# Substitutions in a nanobody against a Mesorhizobium barstar-domain protein

A tryptophan on one of the target's helices was the largest side chain at the binding site, and the starting nanobody (VHH) approached it with two different loops. The target was a barstar (barnase inhibitor) domain-containing protein from Mesorhizobium, and the sequence used may represent a single domain. All structures and effects described here were predicted by computation and judged at the interface, not measured.

Target sequence: MQHRLVRVDCSQINDTADLHDRFAQTFGFPAFYGRNWDAWIDCMSHLDEPGAGLSAIHVEEGGIVVIHLSEAEALKRRRPDLLAALCESAAFVNWRRIEAGAAAILSLSFAA

Starting nanobody: EVQLVESGGGLVQAGGSLRLSCVASGITSNLYYMAWYRQPPGNERDWVATIILDSTLYADSVKGRFTVSRDNAKNTLYLQMNSLEPEDTATYYCWDIDLEIWGQGTLVTVSS

Residues were numbered sequentially along each chain, not by an antibody scheme. The tryptophan, target W37, belonged to a mostly helical surface that included small residues (A84, A85, S89), acidic ones (D81, E88) and a second aromatic, F92. The nanobody met this surface with Y33 in CDR1, I52, L53 and S55 in CDR2, and W95, I97, D98 and E100 in CDR3. Each mutant was made from the running best and compared with it.

## E100→H

E100→H gave a much poorer predicted binder than the starting design. Binder E100 had rested against target T16, hydrogen-bonded to its side chain and backbone, and formed a salt bridge with target R79, despite lying near the like charge of target D15. The mutant could not be placed on the target with confidence. A mostly neutral imidazole probably could not reproduce the carboxylate's polar contacts.

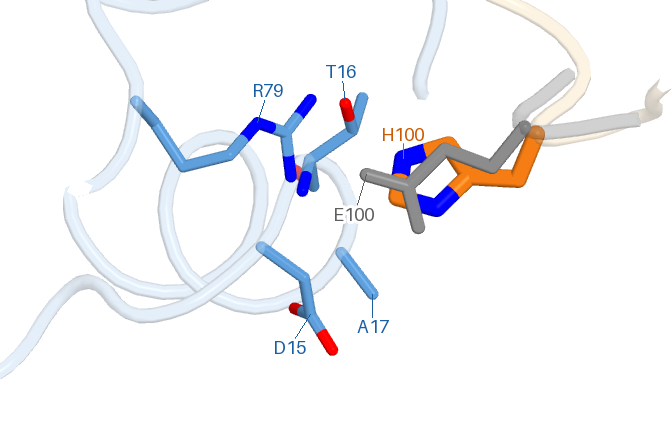
E100→H laid onto the earlier design's pose, with the old side chain in gray, the new one in orange and target D15, T16, A17 and R79 in blue. Here and below, any dashes link polar atoms that lie close in one sampled model; the description keeps to bonds found in a majority of the models.

## E100→D

With E100→D, predicted affinity was far lower. Aspartate kept the negative charge but was one methylene shorter, and no reliable binding mode emerged. Charge alone was therefore insufficient, which suggested that the reach of glutamate toward target T16 and R79 also mattered.

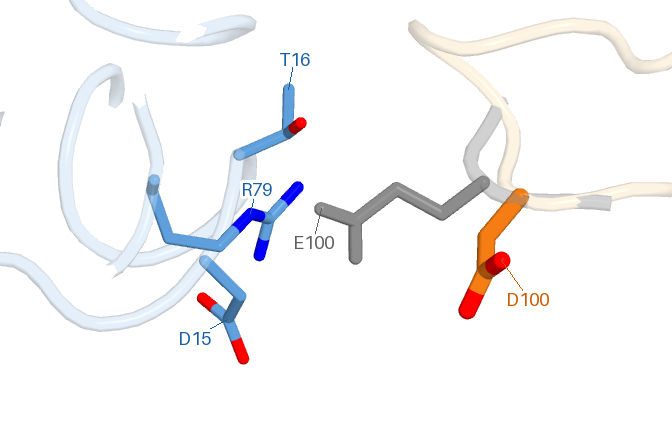
E100→D beside target D15, T16 and R79.

## D98→W

The D98→W mutant was a far poorer predicted binder. Binder D98 had lain against target N36 and W37 and hydrogen-bonded to the W37 backbone. An indole could not accept a hydrogen bond as a carboxylate does, and it needed much more room. Either difference might explain why the modelled complex became uncertain.

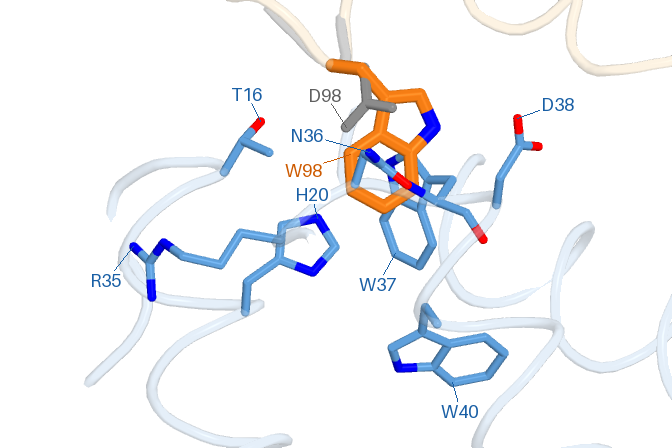
D98→W overlaid on the earlier pose, among target residues including R35, N36, W37 and D38.

## L53→I

L53→I lowered predicted affinity. Binder L53 had made contact with target E88 and F92, whereas the mutant had no dependable pose. The two side chains are alike in size and hydrophobicity, so shape was the likely cause: branching next to the backbone may have left less nonpolar surface within reach of F92.

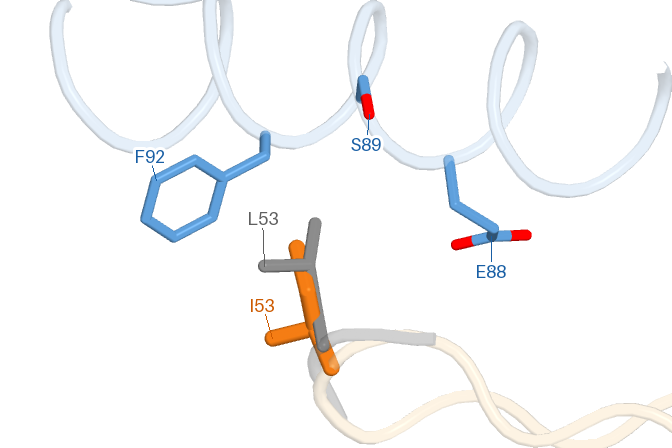
L53→I near target E88, S89 and F92.

## Y33→I

Predicted affinity fell steeply with Y33→I. Binder Y33 had served two purposes, lying against target W37 and A85 while hydrogen-bonding to target S89. Isoleucine offered neither a flat ring nor a hydroxyl, and the position of this mutant on the target was left unresolved.

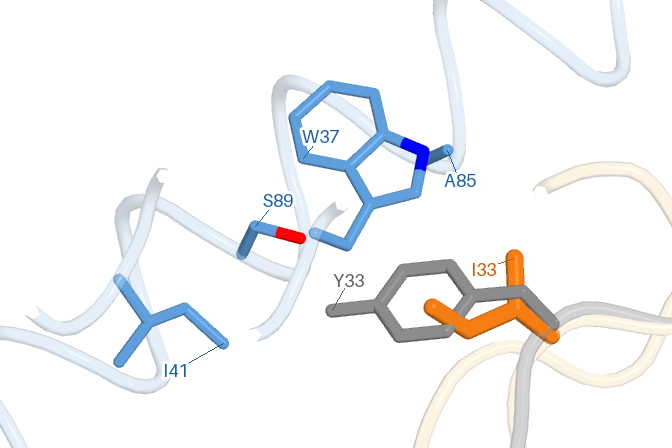
Y33→I superimposed on the earlier pose, with target W37, I41, A85 and S89.

## I52→V

I52→V produced a better predicted binder and became the running best. Binder I52 had touched target A84, A85 and E88, and valine retained the contacts with A85 and E88. No new contact accounted for the gain. One possibility was that a side chain with the same β-branching but one less carbon sat more easily against the helix.

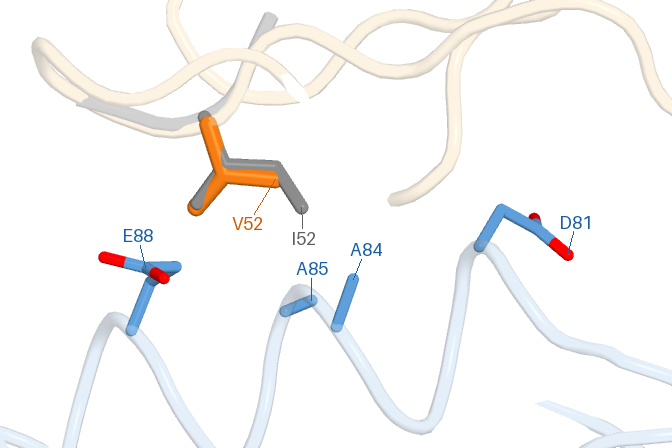
I52→V facing target D81, A84, A85 and E88.

## Y33→T

Y33→T was a poorer predicted binder than the running best. Threonine still touched target W37 but lost the tyrosine's contact with A85 and its hydrogen bond to S89, presumably because it was too short. Elsewhere, binder W47 met target D81 and binder T50 met target A84 and A85, but these additions did not make up the loss.

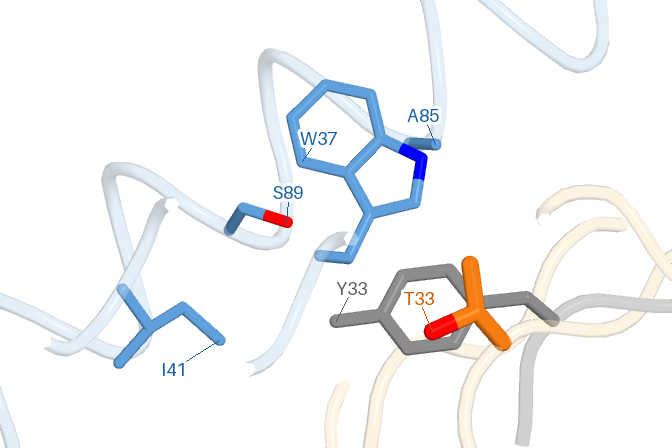
Y33→T alongside target W37, I41, A85 and S89.

## V52→F

For V52→F, predicted affinity was much lower. Binder V52 had fitted against target A85 and E88, and with phenylalanine no trustworthy complex was obtained. The short alanine side chain lets the target helix come close to this position, probably leaving too little space for a ring.

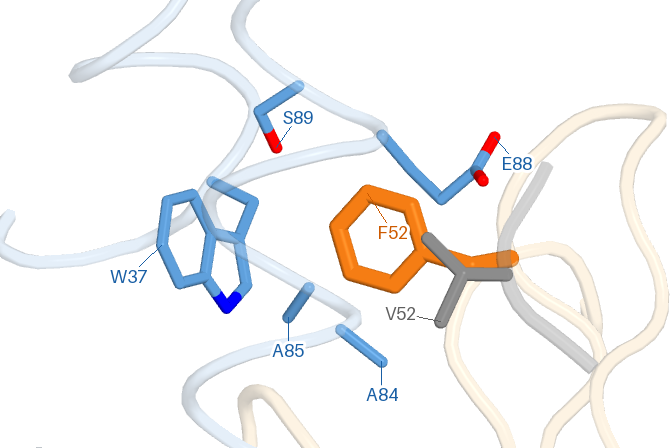
V52→F with target W37, A84, A85, E88 and S89.

## L53→F

L53→F made a much better predicted binder, and it was carried forward with V52. In the valine-containing design, binder L53 had touched only target F92, whereas phenylalanine reached both F92 and E88. Its broad ring plausibly covered more of the target's aromatic side chain and the aliphatic part of the glutamate. The salt bridge between binder E100 and target R79 disappeared, so that pairing was not required for a favorable prediction.

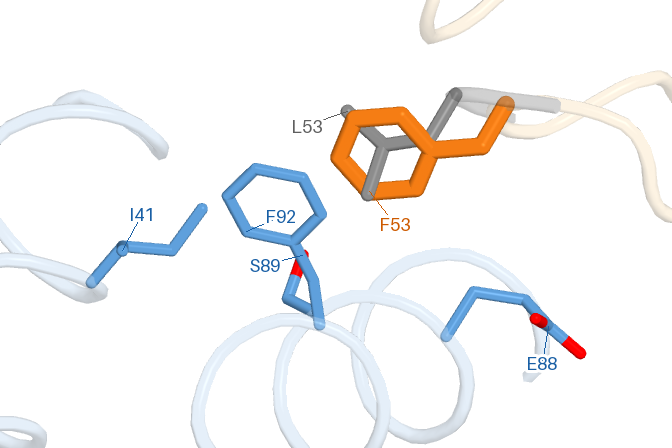
L53→F next to target I41, E88, S89 and F92.

## S29→A

Predicted affinity was essentially unchanged by S29→A. Neither serine nor alanine at this CDR1 position made a persistent contact with the target, so removing the hydroxyl appeared to cost nothing. The running best kept S29.

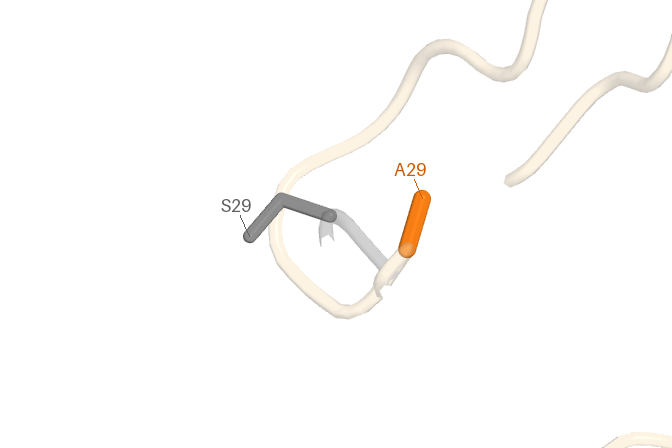
S29→A, with no target residue near enough to be drawn.

## F53→Y

F53→Y yielded a far poorer predicted binder. Tyrosine stayed against target F92 and formed a hydrogen bond to target D38, but it lost the phenylalanine's contact with E88. The salt bridge from binder E100 to target R79 also returned. Satisfying the added hydroxyl may have drawn the ring out of its better position, and the new polar contacts did not compensate.

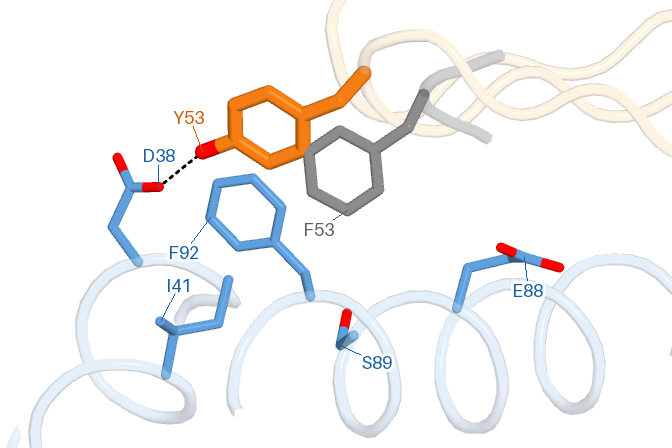
F53→Y among target D38, I41, E88, S89 and F92.

## Y33→H

Y33→H sharply reduced predicted affinity, and the mutant lacked a well-defined pose. Histidine was aromatic and able to hydrogen-bond, but smaller and more polar than tyrosine. Like isoleucine and threonine, it was probably unable to cover target W37 and A85 while also reaching S89.

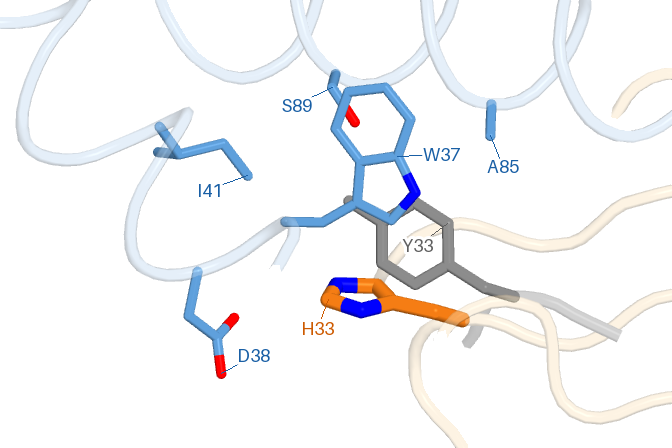
Y33→H with target W37, D38, I41, A85 and S89.

## F53→G

The predicted affinity of F53→G was far below that of the running best. Glycine removed the side chain that had rested on target E88 and F92, and no convincing arrangement of the complex remained. The loss of nonpolar contact was the simplest explanation, although a more flexible CDR2 could have contributed.

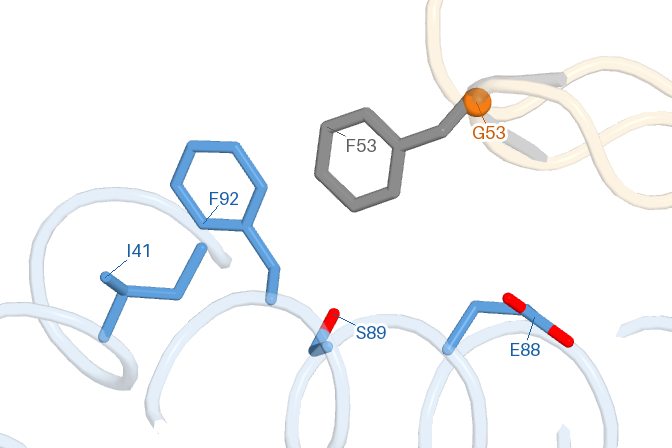
F53→G placed on the earlier pose, near target I41, E88, S89 and F92.

## I97→M

I97→M was a much poorer predicted binder. In the running best, binder I97 lay against target D81 and L82 and made a backbone hydrogen bond to target T16. Methionine could in principle keep that bond, yet the mutant was not docked with confidence. Its longer, unbranched side chain may have fitted the space less well or held CDR3 less firmly.

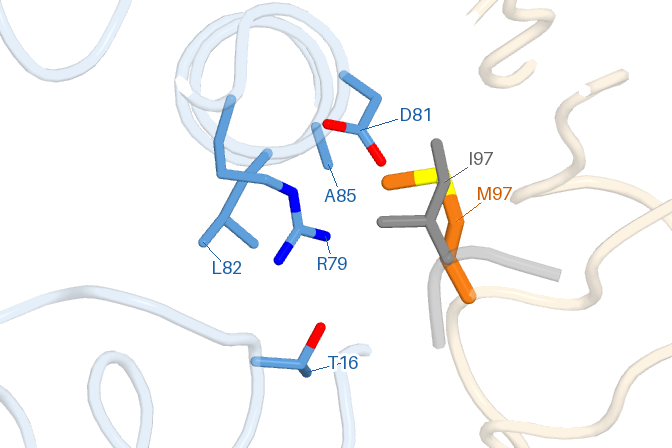
I97→M beside target T16, R79, D81, L82 and A85.

## L57→V

With L57→V, predicted affinity was lower. Binder L57 had only grazed target P80 and A84, and valine made no lasting contact. Binder F53 also lost target E88 and binder I97 lost target L82, while binder T50 gained A84 and the E100 salt bridge to R79 reappeared. These scattered changes suggested that shortening a peripheral residue had altered how the whole nanobody sat.

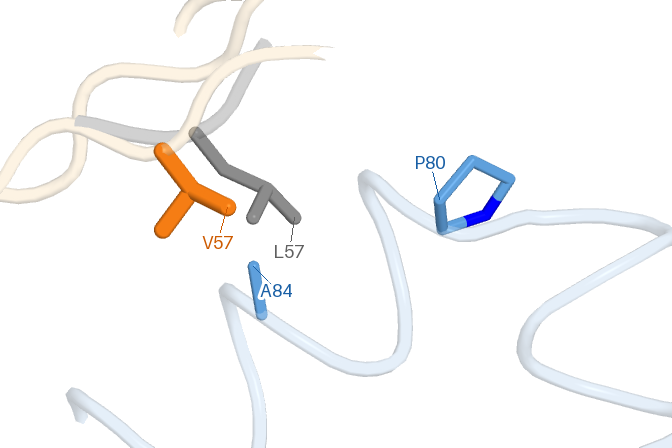
L57→V near target P80 and A84.

## V52→L

V52→L led to a large drop in predicted affinity. In the running best, binder V52 touched target A84, A85 and E88, but the leucine mutant had no settled pose. Since isoleucine, of equal size, had been accommodated in the starting design, leucine's branching farther from the backbone was probably what crowded the helix.

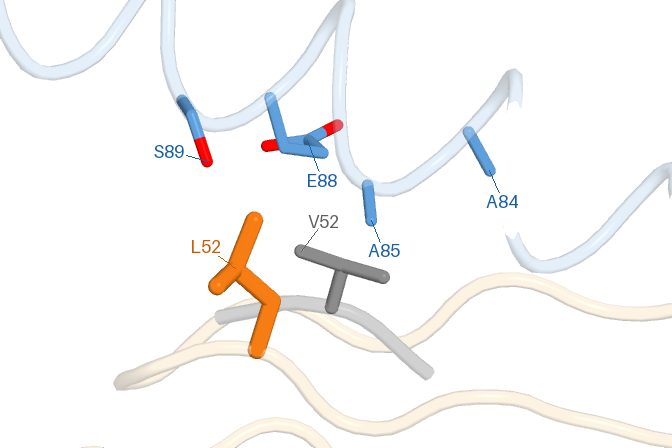
V52→L facing target A84, A85, E88 and S89.

## I97→F

A far poorer predicted binder resulted from I97→F. With an uncertain model of the complex, the fate of the isoleucine's contacts with target T16, D81 and L82 could not be traced. Both methionine and phenylalanine were hydrophobic, so this position seemed to depend on a compact, β-branched shape as well as on nonpolar character.

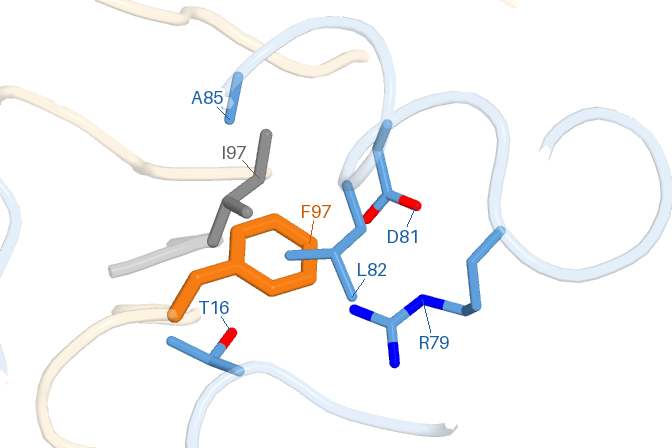
I97→F beside target T16, R79, D81, L82 and A85.

## L99→K

L99→K raised predicted affinity and joined V52 and F53 in the running best. Neither leucine nor lysine at this CDR3 position touched the target consistently, and the only contact gained was between binder W47 and target D81. The contacts did not clearly explain the result. A positive charge between binder D98 and E100 might have eased the loop's approach to an acidic surface, but this was conjecture.

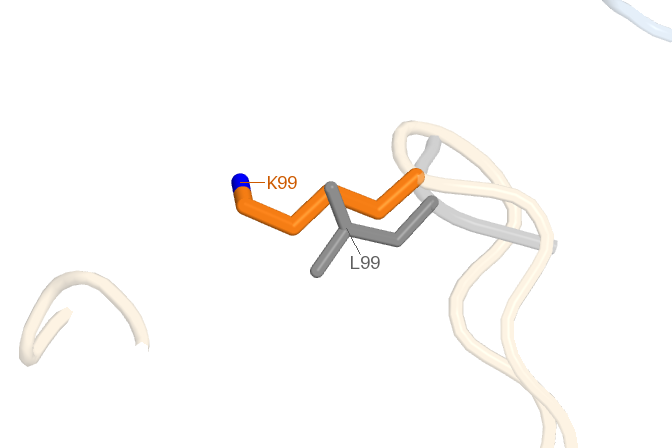
L99→K, with no target residue close enough to appear.

## V52→Y

Predicted affinity was much lower for V52→Y. The valine's contacts with target A85 and E88 gave way to a complex that could not be modelled reliably. As with phenylalanine and leucine, the side chain probably projected too much bulk toward the helix, and the hydroxyl offered no evident rescue.

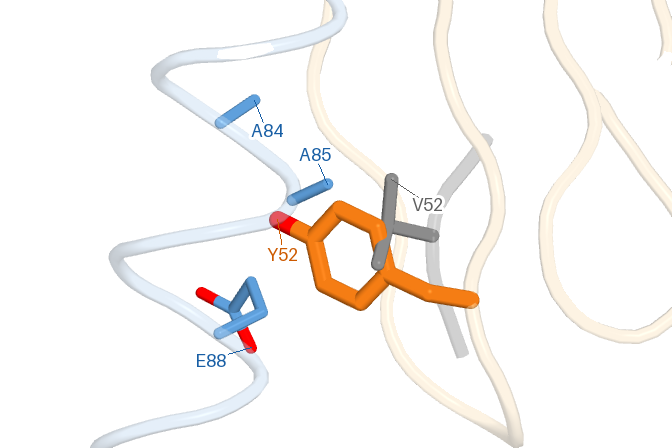
V52→Y against target A84, A85 and E88.

## The final design

The best design overall carried I52→V/L53→F/L99→K. It was a much better predicted binder than the starting nanobody, and its interface was modelled with confidence.

Final nanobody: EVQLVESGGGLVQAGGSLRLSCVASGITSNLYYMAWYRQPPGNERDWVATIVFDSTLYADSVKGRFTVSRDNAKNTLYLQMNSLEPEDTATYYCWDIDKEIWGQGTLVTVSS

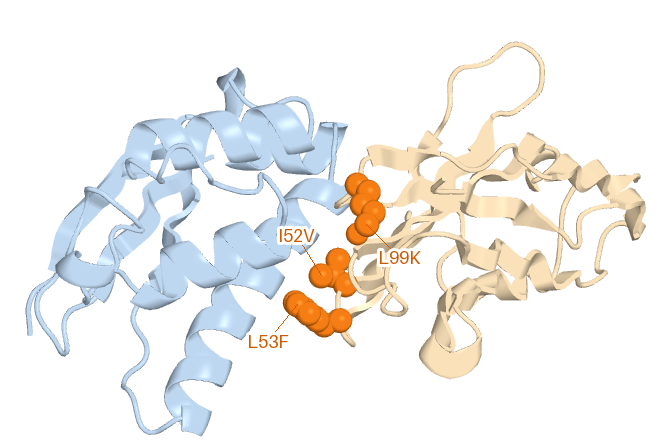
The whole final complex, with the target in pale blue, the binder in pale orange and the side chains that differ from the start as orange spheres.

## What the predictions favored on this target

The predictions favored two aromatic side chains and a small one around the target helix bearing A85, E88, S89 and F92. Binder position 33 called for tyrosine, which covered target W37 and A85 and hydrogen-bonded to S89. Position 53 did best with phenylalanine against target E88 and F92. Position 52 suited a small β-branched residue, with valine preferred to isoleucine.

In CDR3, the favored residues were isoleucine at 97, against target D81 and with its backbone bonded to T16, aspartate at 98, bonded to the target W37 backbone, and glutamate at 100, beside target T16. Lysine was preferred to leucine at 99, and leucine to valine at 57, although neither position made substantial direct contact.

Several supporting residues were never varied, so their preferences remained untested. In the final model, binder S55 hydrogen-bonded to target E88, and binder Y37, W47, T50 and W95 gathered around target D81. Y37 and W95 formed hydrogen bonds to that aspartate, while Y37 also bonded to target R79 and W47 touched target P80.

The predictions argued against leucine or rings at 52, shorter side chains at 33, and tyrosine, isoleucine or glycine at 53. They also disfavored methionine or phenylalanine at 97, tryptophan at 98, and histidine or aspartate at 100. An added hydrogen bond or salt bridge did not by itself make a better predicted binder, and close fit of side-chain shape appeared to be the more dependable guide.